A tryptophan on a strand of the SET domain of Arabidopsis thaliana histone-lysine N-methyltransferase ATXR7 is the landmark of this site, and the binder set against it is a nanobody. All structures and outcomes here are computed, and none has been checked by experiment.

The target sequence: KHLRFQQSKIHDWGLVALEPIEAEDFVIEYVGELIRSSISEIRERQYEKMGIGSSYLFRLDDGYVLDATKRGGIARFINHSCEPNCYTKIISVEGKKKIFIYAKRHIDAGEEISYNYK

The starting nanobody: EVQLVESGGGLVQPGGSLRLSCAASGFTFSYSAMSWVRQAPGKGLEWVATILEDGSYIDYVDSVKGRFTISRDNAKKSLYLQMNSLRAEDTAVYYCAKLSGPGLRIDSRGQGTLVTVSS

The predicted pose of the binder on its target:
Amino acid sequence: KHLRFQQSKIHDWGLVALEPIEAEDFVIEYVGELIRSSISEIRERQYEKMGIGSSYLFRLDDGYVLDATKRGGIARFINHSCEPNCYTKIISVEGKKKIFIYAKRHIDAGEEISYNYK
Amino acid sequence: EVQLVESGGGLVQPGGSLRLSCAASGFTFSYSAMSWVRQAPGKGLEWVATILEDGSYIDYVDSVKGRFTISRDNAKKSLYLQMNSLRAEDTAVYYCAKLSGPGLRIDSRGQGTLVTVSS
Repeated sequence: KHLRFQQSKIHDWGLVALEPIEAEDFVIEYVGELIRSSISEIRERQYEKMGIGSSYLFRLDDGYVLDATKRGGIARFINHSCEPNCYTKIISVEGKKKIFIYAKRHIDAGEEISYNYK
Repeated sequence: EVQLVESGGGLVQPGGSLRLSCAASGFTFSYSAMSWVRQAPGKGLEWVATILEDGSYIDYVDSVKGRFTISRDNAKKSLYLQMNSLRAEDTAVYYCAKLSGPGLRIDSRGQGTLVTVSS
């Protein structure tokens, strides 16, 4: 809703803000399935065999991974930048770890959003 | 090997309609987000529409909103673009694109199907 696909200077296409976003505001949740690292390793091999790769596995602390491959949202299409305007925050909500993306600074409407994939 | 085969293009008058199809093979279609992109003569690629694996998110470039409808049939491994109220500016080669990797990245695309909108 706040974001849209558009041609990117980083890669082929990226997500662009449709309206201004203020520093420290919530941007979007990185939706996925929370799994253990051991399950992630098995799935990674499966995904490679299926030809879809493993790019949507977001590693968390303490041996957990968020797998956005099957039921992910558009946050998985946000490009990486070493000088990003967003950052990720891991927050426990009702006992489940979730990944939220926040603005690092003011983001103008029409500006592409990015975060450091580290 | 990933294969994408577009079809359904042709010559149509302004105001007309066309339905593009894309047959996919060589990957698990139901796990891949898909897009239509197009290239008008002498221009670069333009993103047209994207649909997520389960159809939970669909978006279009503003110039085609309300006229074009992207859809998919995961059982038939097929992607579609219904194009209504066609305009001369829609003339282009249309490509079906498989998206992968972090960020929106075109992993593969087909050979394209030509749509010509002319009187």

Residues are numbered sequentially along each chain, without an antibody numbering scheme. The tryptophan, target W13, meets the binder's framework residues V37, L45 and W47, along with L104 and I106 of its CDR3 loop. Target F5, I74 and F77 offer more hydrophobic surface. Each mutant is compared with its parent, the best design so far.

Could S32W give the binder a tighter hold on the target? No, the predicted hold stays similar. In CDR1, serine only grazes target I52, whereas tryptophan rests against both G51 and I52. The backbone of binder G101 also gains a hydrogen bond to target S55. The added contact brings no clear benefit, so S32 stays.

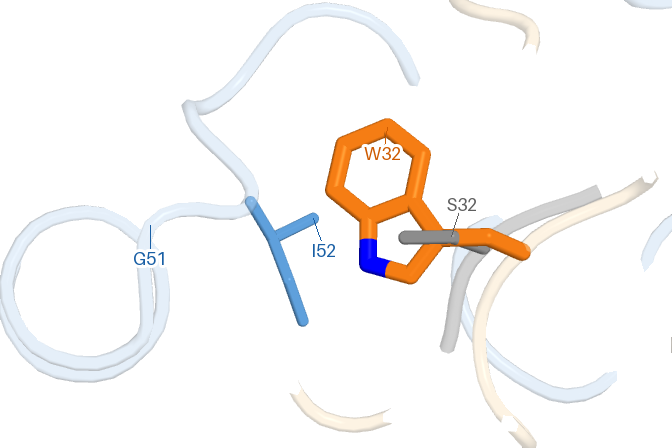
S32W beside target G51 and I52, with the old side chain gray, the new one orange and target residues blue. These views use one predicted model apiece and draw its polar contacts as dashes; some don't hold up in repeat predictions, and the text doesn't count them.

What's the verdict on L104T? Neutral: predicted binding is essentially unchanged. This CDR3 leucine touches target F5, W13 and F77, and its backbone bonds to those of W13 and F77. Threonine keeps the backbone pairing, gives up packing against F77, and adds hydrogen bonds to target F77 and N79. Nearby, binder R105 loses its hydrogen bond to target H11. Gains and losses may cancel, and the parent stands.

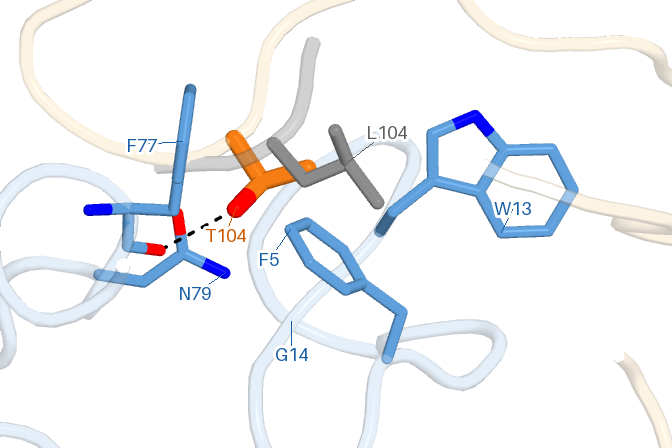
L104T among target F5, W13, F77 and N79.

Does E53P make this a better or a worse binder? A worse one, by prediction. The CDR2 glutamate forms a salt bridge with target R76. Proline removes the charge and constrains the backbone, either of which could matter, but the mutant cannot be placed reliably on the target, so its contacts are unknown. E53 stays.

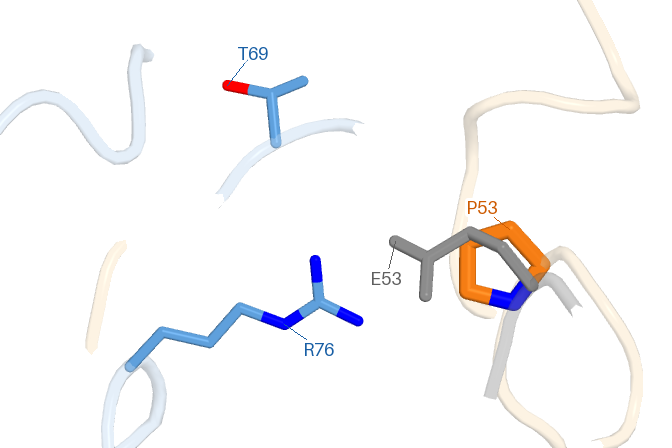
E53P near target T69 and R76.

Could G103E tighten the binder's grip? No, the modelled grip is about the same. The backbone of this CDR3 glycine hydrogen-bonds to target Y117 and to the backbone of R76. Glutamate loses those bonds and leans on target H11, while binder L99 picks up target F5. The new contacts may compensate, but the swap is not kept.

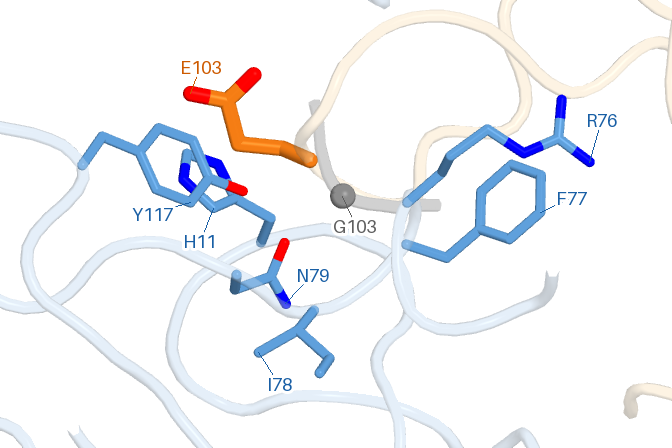
G103E with target H11, R76 and Y117.

What's the verdict on Y57M? Unfavourable, with weaker predicted binding. In CDR2, the tyrosine ring lies against target F5 and I74. A flexible methionine may be a poor substitute for that flat surface, although the mutant yields no trustworthy bound arrangement in which to check this. The parent keeps Y57.

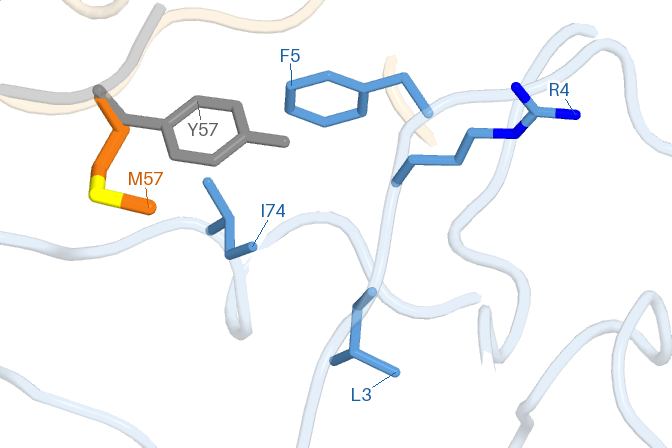
Y57M near target L3, R4, F5 and I74.

Is the binder better or worse with I106F? Better, according to the prediction. Both CDR3 side chains contact target W13, and an aromatic ring plausibly fits the indole better. The position's backbone bond to target D12 drops out, as does the bond from binder R105 to target H11. However, binder L99 now reaches target F77, and binder L104 adds contact with target G14 and a backbone bond to N79. I106F is carried forward.

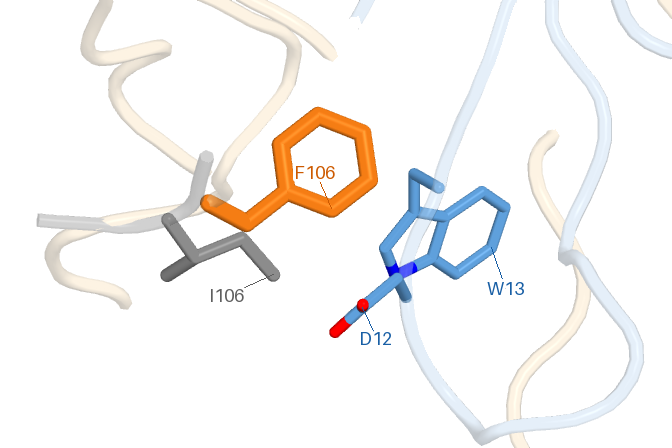
I106F beside target D12 and W13.

Could L104G give this new parent a tighter hold? No, the computed hold stays similar. Removing the leucine side chain gives up contact with target F5, W13, G14 and F77. Glycine keeps the backbone hydrogen bonds to target F77 and N79 and adds one to W13, which may offset the lost packing. The parent is unchanged.

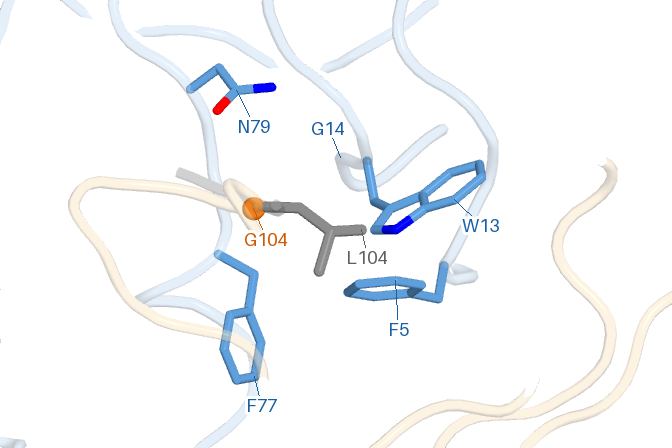
L104G among target F5, W13, G14, F77 and N79.

What's the verdict on G101P? Favourable: predicted binding improves. Glycine at this CDR3 position offers a backbone hydrogen bond to target Y56. Proline trades that for a ring nestled against target Y56, R76 and F77. It probably suits the aromatic neighbours and may also steady the loop. G101P joins I106F in the parent.

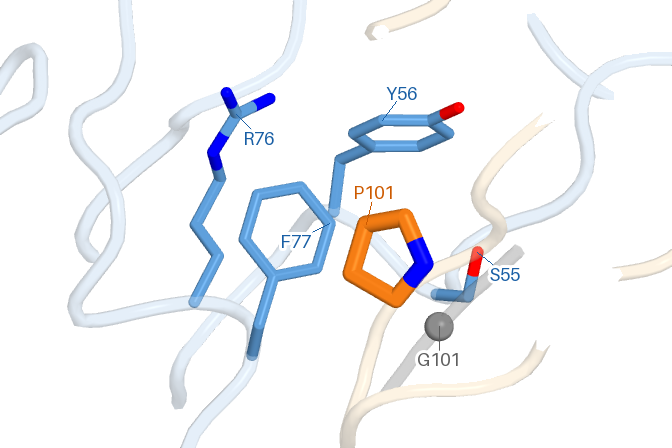
G101P with target S55, Y56, R76 and F77.

Does R105K make a better or a worse binder? A worse binder, as modelled. The CDR3 arginine has no consistent target contact in this parent, while lysine touches target D12. Around it, binder P101 and G103 lose their contacts with target R76, and binder L104 loses its backbone bond to target F77. Even a swap that preserves charge seems able to shift the loop, and R105 is retained.

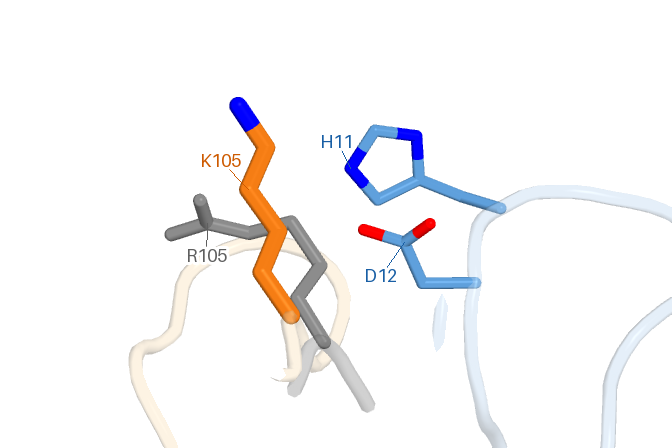
R105K beside target H11 and D12.

Could L99F strengthen the hold on the target? No, a looser hold is predicted. Leucine, early in CDR3, spans target F5 and F77. Phenylalanine leaves both and meets target W13 instead, suggesting that the larger, flatter group does not fit the same space. L99 stays.

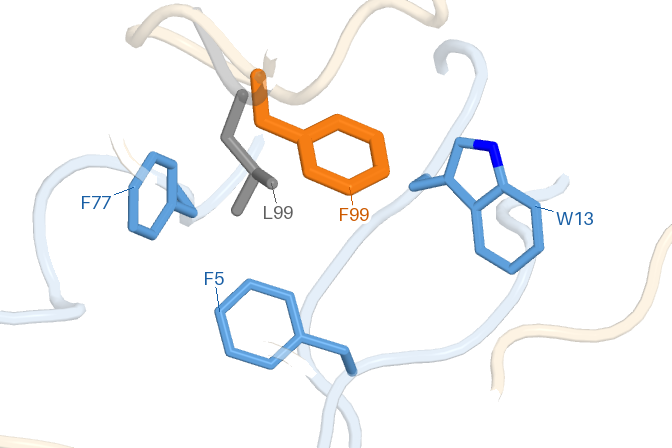
L99F among target F5, W13 and F77.

How does Y57T fare? Unfavourably, with weaker binding expected. Where tyrosine covers target F5 and I74, threonine merely brushes I74, and binder L99 also loses touch with target F5. Taken with Y57M, this suggests that the position benefits from the reach and shape of a ring. The swap is dropped.

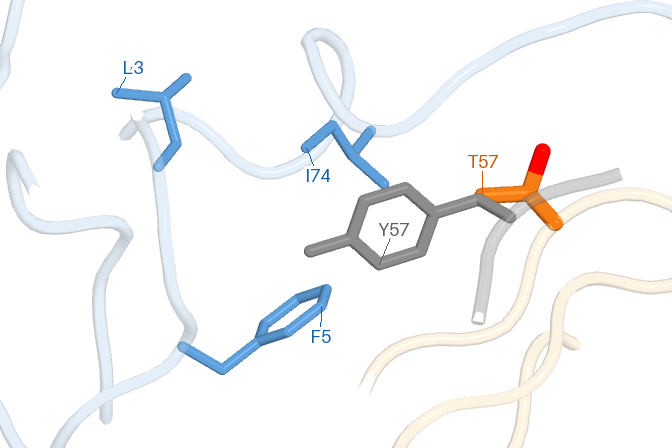
Y57T near target L3, F5 and I74.

Is L104G, now on the parent carrying G101P/I106F, a change for better or worse? For the better, by prediction. As before, glycine sheds the leucine's packing, keeps backbone bonds to target F77 and N79, and adds one to W13. Binder Y57 also slips off target F5.

The parents in the two L104G tests differ only by G101P, so perhaps a loop stiffened by proline profits more from glycine's backbone freedom. The contacts at position 104 alone do not explain the difference. L104G is carried forward.

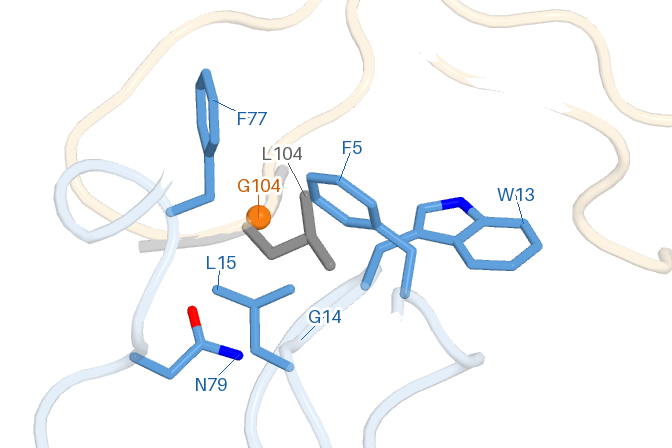
L104G with target F5, W13, G14, L15, F77 and N79.

Could G104P give the binder a tighter hold? No, the predicted hold is far looser. Proline presses against target F5, W13, G14 and F77, but the backbone bonds to W13, F77 and N79 vanish, and binder L45 parts from target W13. Leucine, threonine and glycine all support backbone bonding here, so proline's missing amide hydrogen and restricted geometry are likely causes. G104 stays.

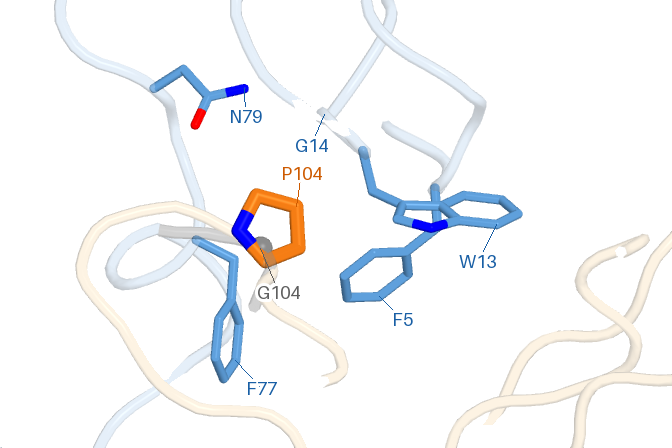
G104P among target F5, W13, G14, F77 and N79.

What's the verdict on G103Y? Strongly unfavourable, with much weaker computed binding. Tyrosine contacts target H11 and N79 at the cost of glycine's bonds to R76 and Y117. Binder P101 also leaves target R76 and F77, and binder L45 leaves target W13. Glutamate loses the same bonds without penalty in an earlier parent, so the harm may come from the bulky ring displacing its neighbours, or from a less forgiving loop. G103 is retained.

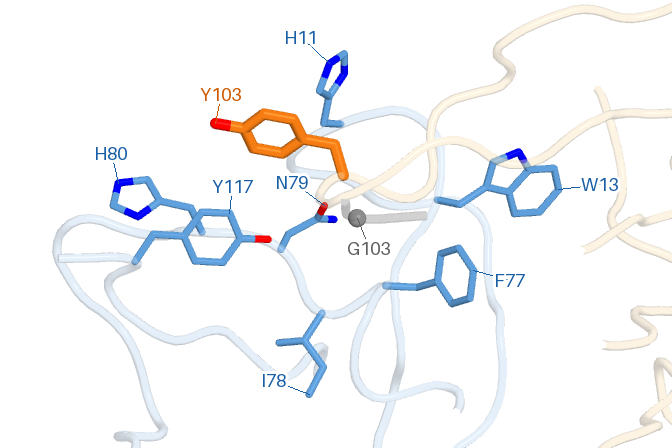
G103Y with target H11, W13, F77, N79 and Y117.

Does L99Y turn the parent into a better or a worse binder? A worse one, in the model. Leucine's contact with target F5 goes, as tyrosine settles against Y56, R76 and F77 and hydrogen-bonds to the R76 backbone. Binder P101 loses target R76 and F77, and binder T50 loses target F5. The tyrosine appears to compete for surface that the proline already covers, and it is not kept.

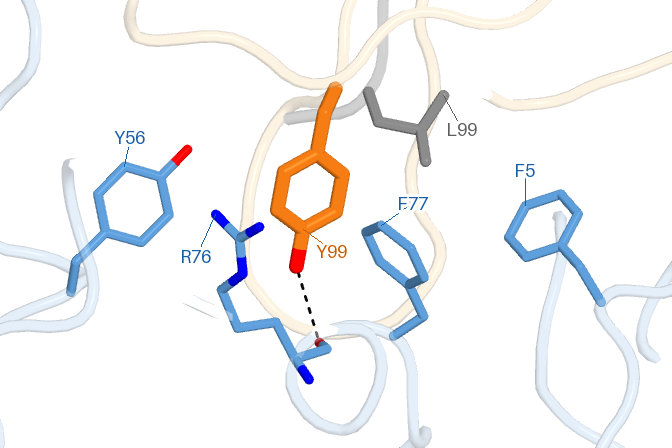
L99Y among target F5, Y56, R76 and F77.

Could P102L firm up the grip? No, the expected grip is much looser. Either CDR3 residue touches target Y117, but with leucine, binder P101 comes away from target R76 and F77, and binder T28 from target M50. The proline's value may lie in shaping the loop for its neighbours, and it stays.

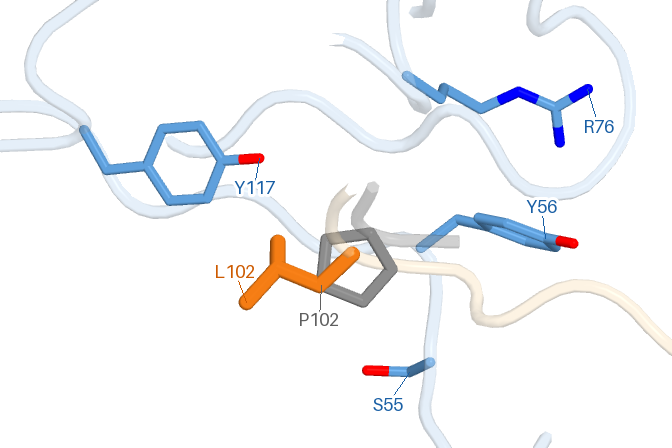
P102L near target S55, Y56, R76 and Y117.

What's the verdict on L99S? Very unfavourable, with far weaker predicted binding. Serine only skims target Y56 and F77, where leucine lies snugly against F5 and F77. Binder P101 gains a backbone bond to target S55, while binder T28 loses target M50. A small polar group probably leaves the hydrophobic patch underfilled, so the parent keeps L99.

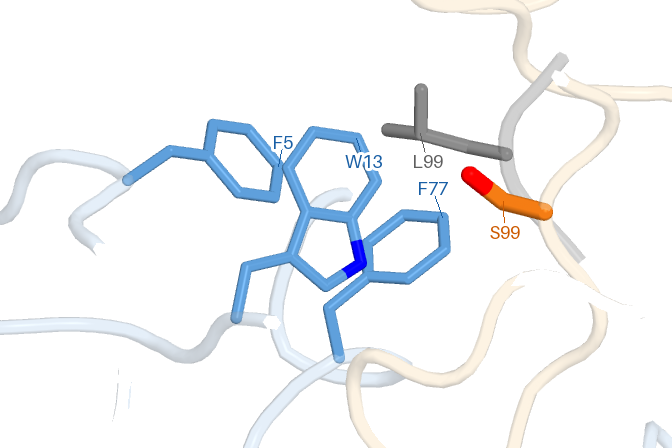
L99S among target F5, W13 and F77.

The best design of the series is G101P/L104G/I106F. It is predicted to bind far better than the starting nanobody, with moderate confidence in the modelled interface.

Its sequence: EVQLVESGGGLVQPGGSLRLSCAASGFTFSYSAMSWVRQAPGKGLEWVATILEDGSYIDYVDSVKGRFTISRDNAKKSLYLQMNSLRAEDTAVYYCAKLSPPGGRFDSRGQGTLVTVSS

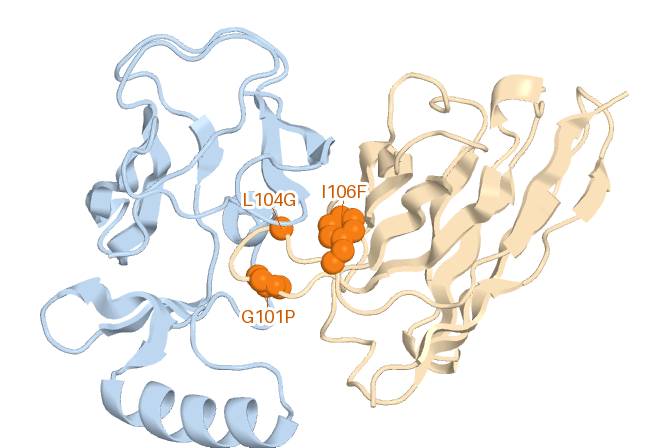
The whole final complex, with the target pale blue, the binder pale orange and the G101P/L104G/I106F positions as orange spheres.

Against this target, the predictions favour a binder that covers the aromatic residues while bringing its CDR3 backbone close enough to hydrogen-bond. Target W13 takes the binder's hydrophobic framework residues V37, L45 and W47, plus an aromatic ring at 106. Target F5 and F77 are best served by a medium aliphatic side chain at binder position 99. Prolines are favoured at binder 101 and 102, against target Y56, R76, F77 and Y117. Glycines at binder 103 and 104 pair with the target backbone at R76, W13 and F77, though the advantage of G104 appears only with P101 present.

Outside CDR3, the models favour keeping the binder's acidic E53 opposite target R76 and its aromatic Y57 against target I74. The binder swaps they disfavour are proline at 53 or 104, aromatic rings or serine at 99, leucine at 102, tyrosine at 103, lysine at 105, and methionine or threonine at 57. Above all, they argue against adding side-chain contact that pulls the neighbouring loop residues off the target.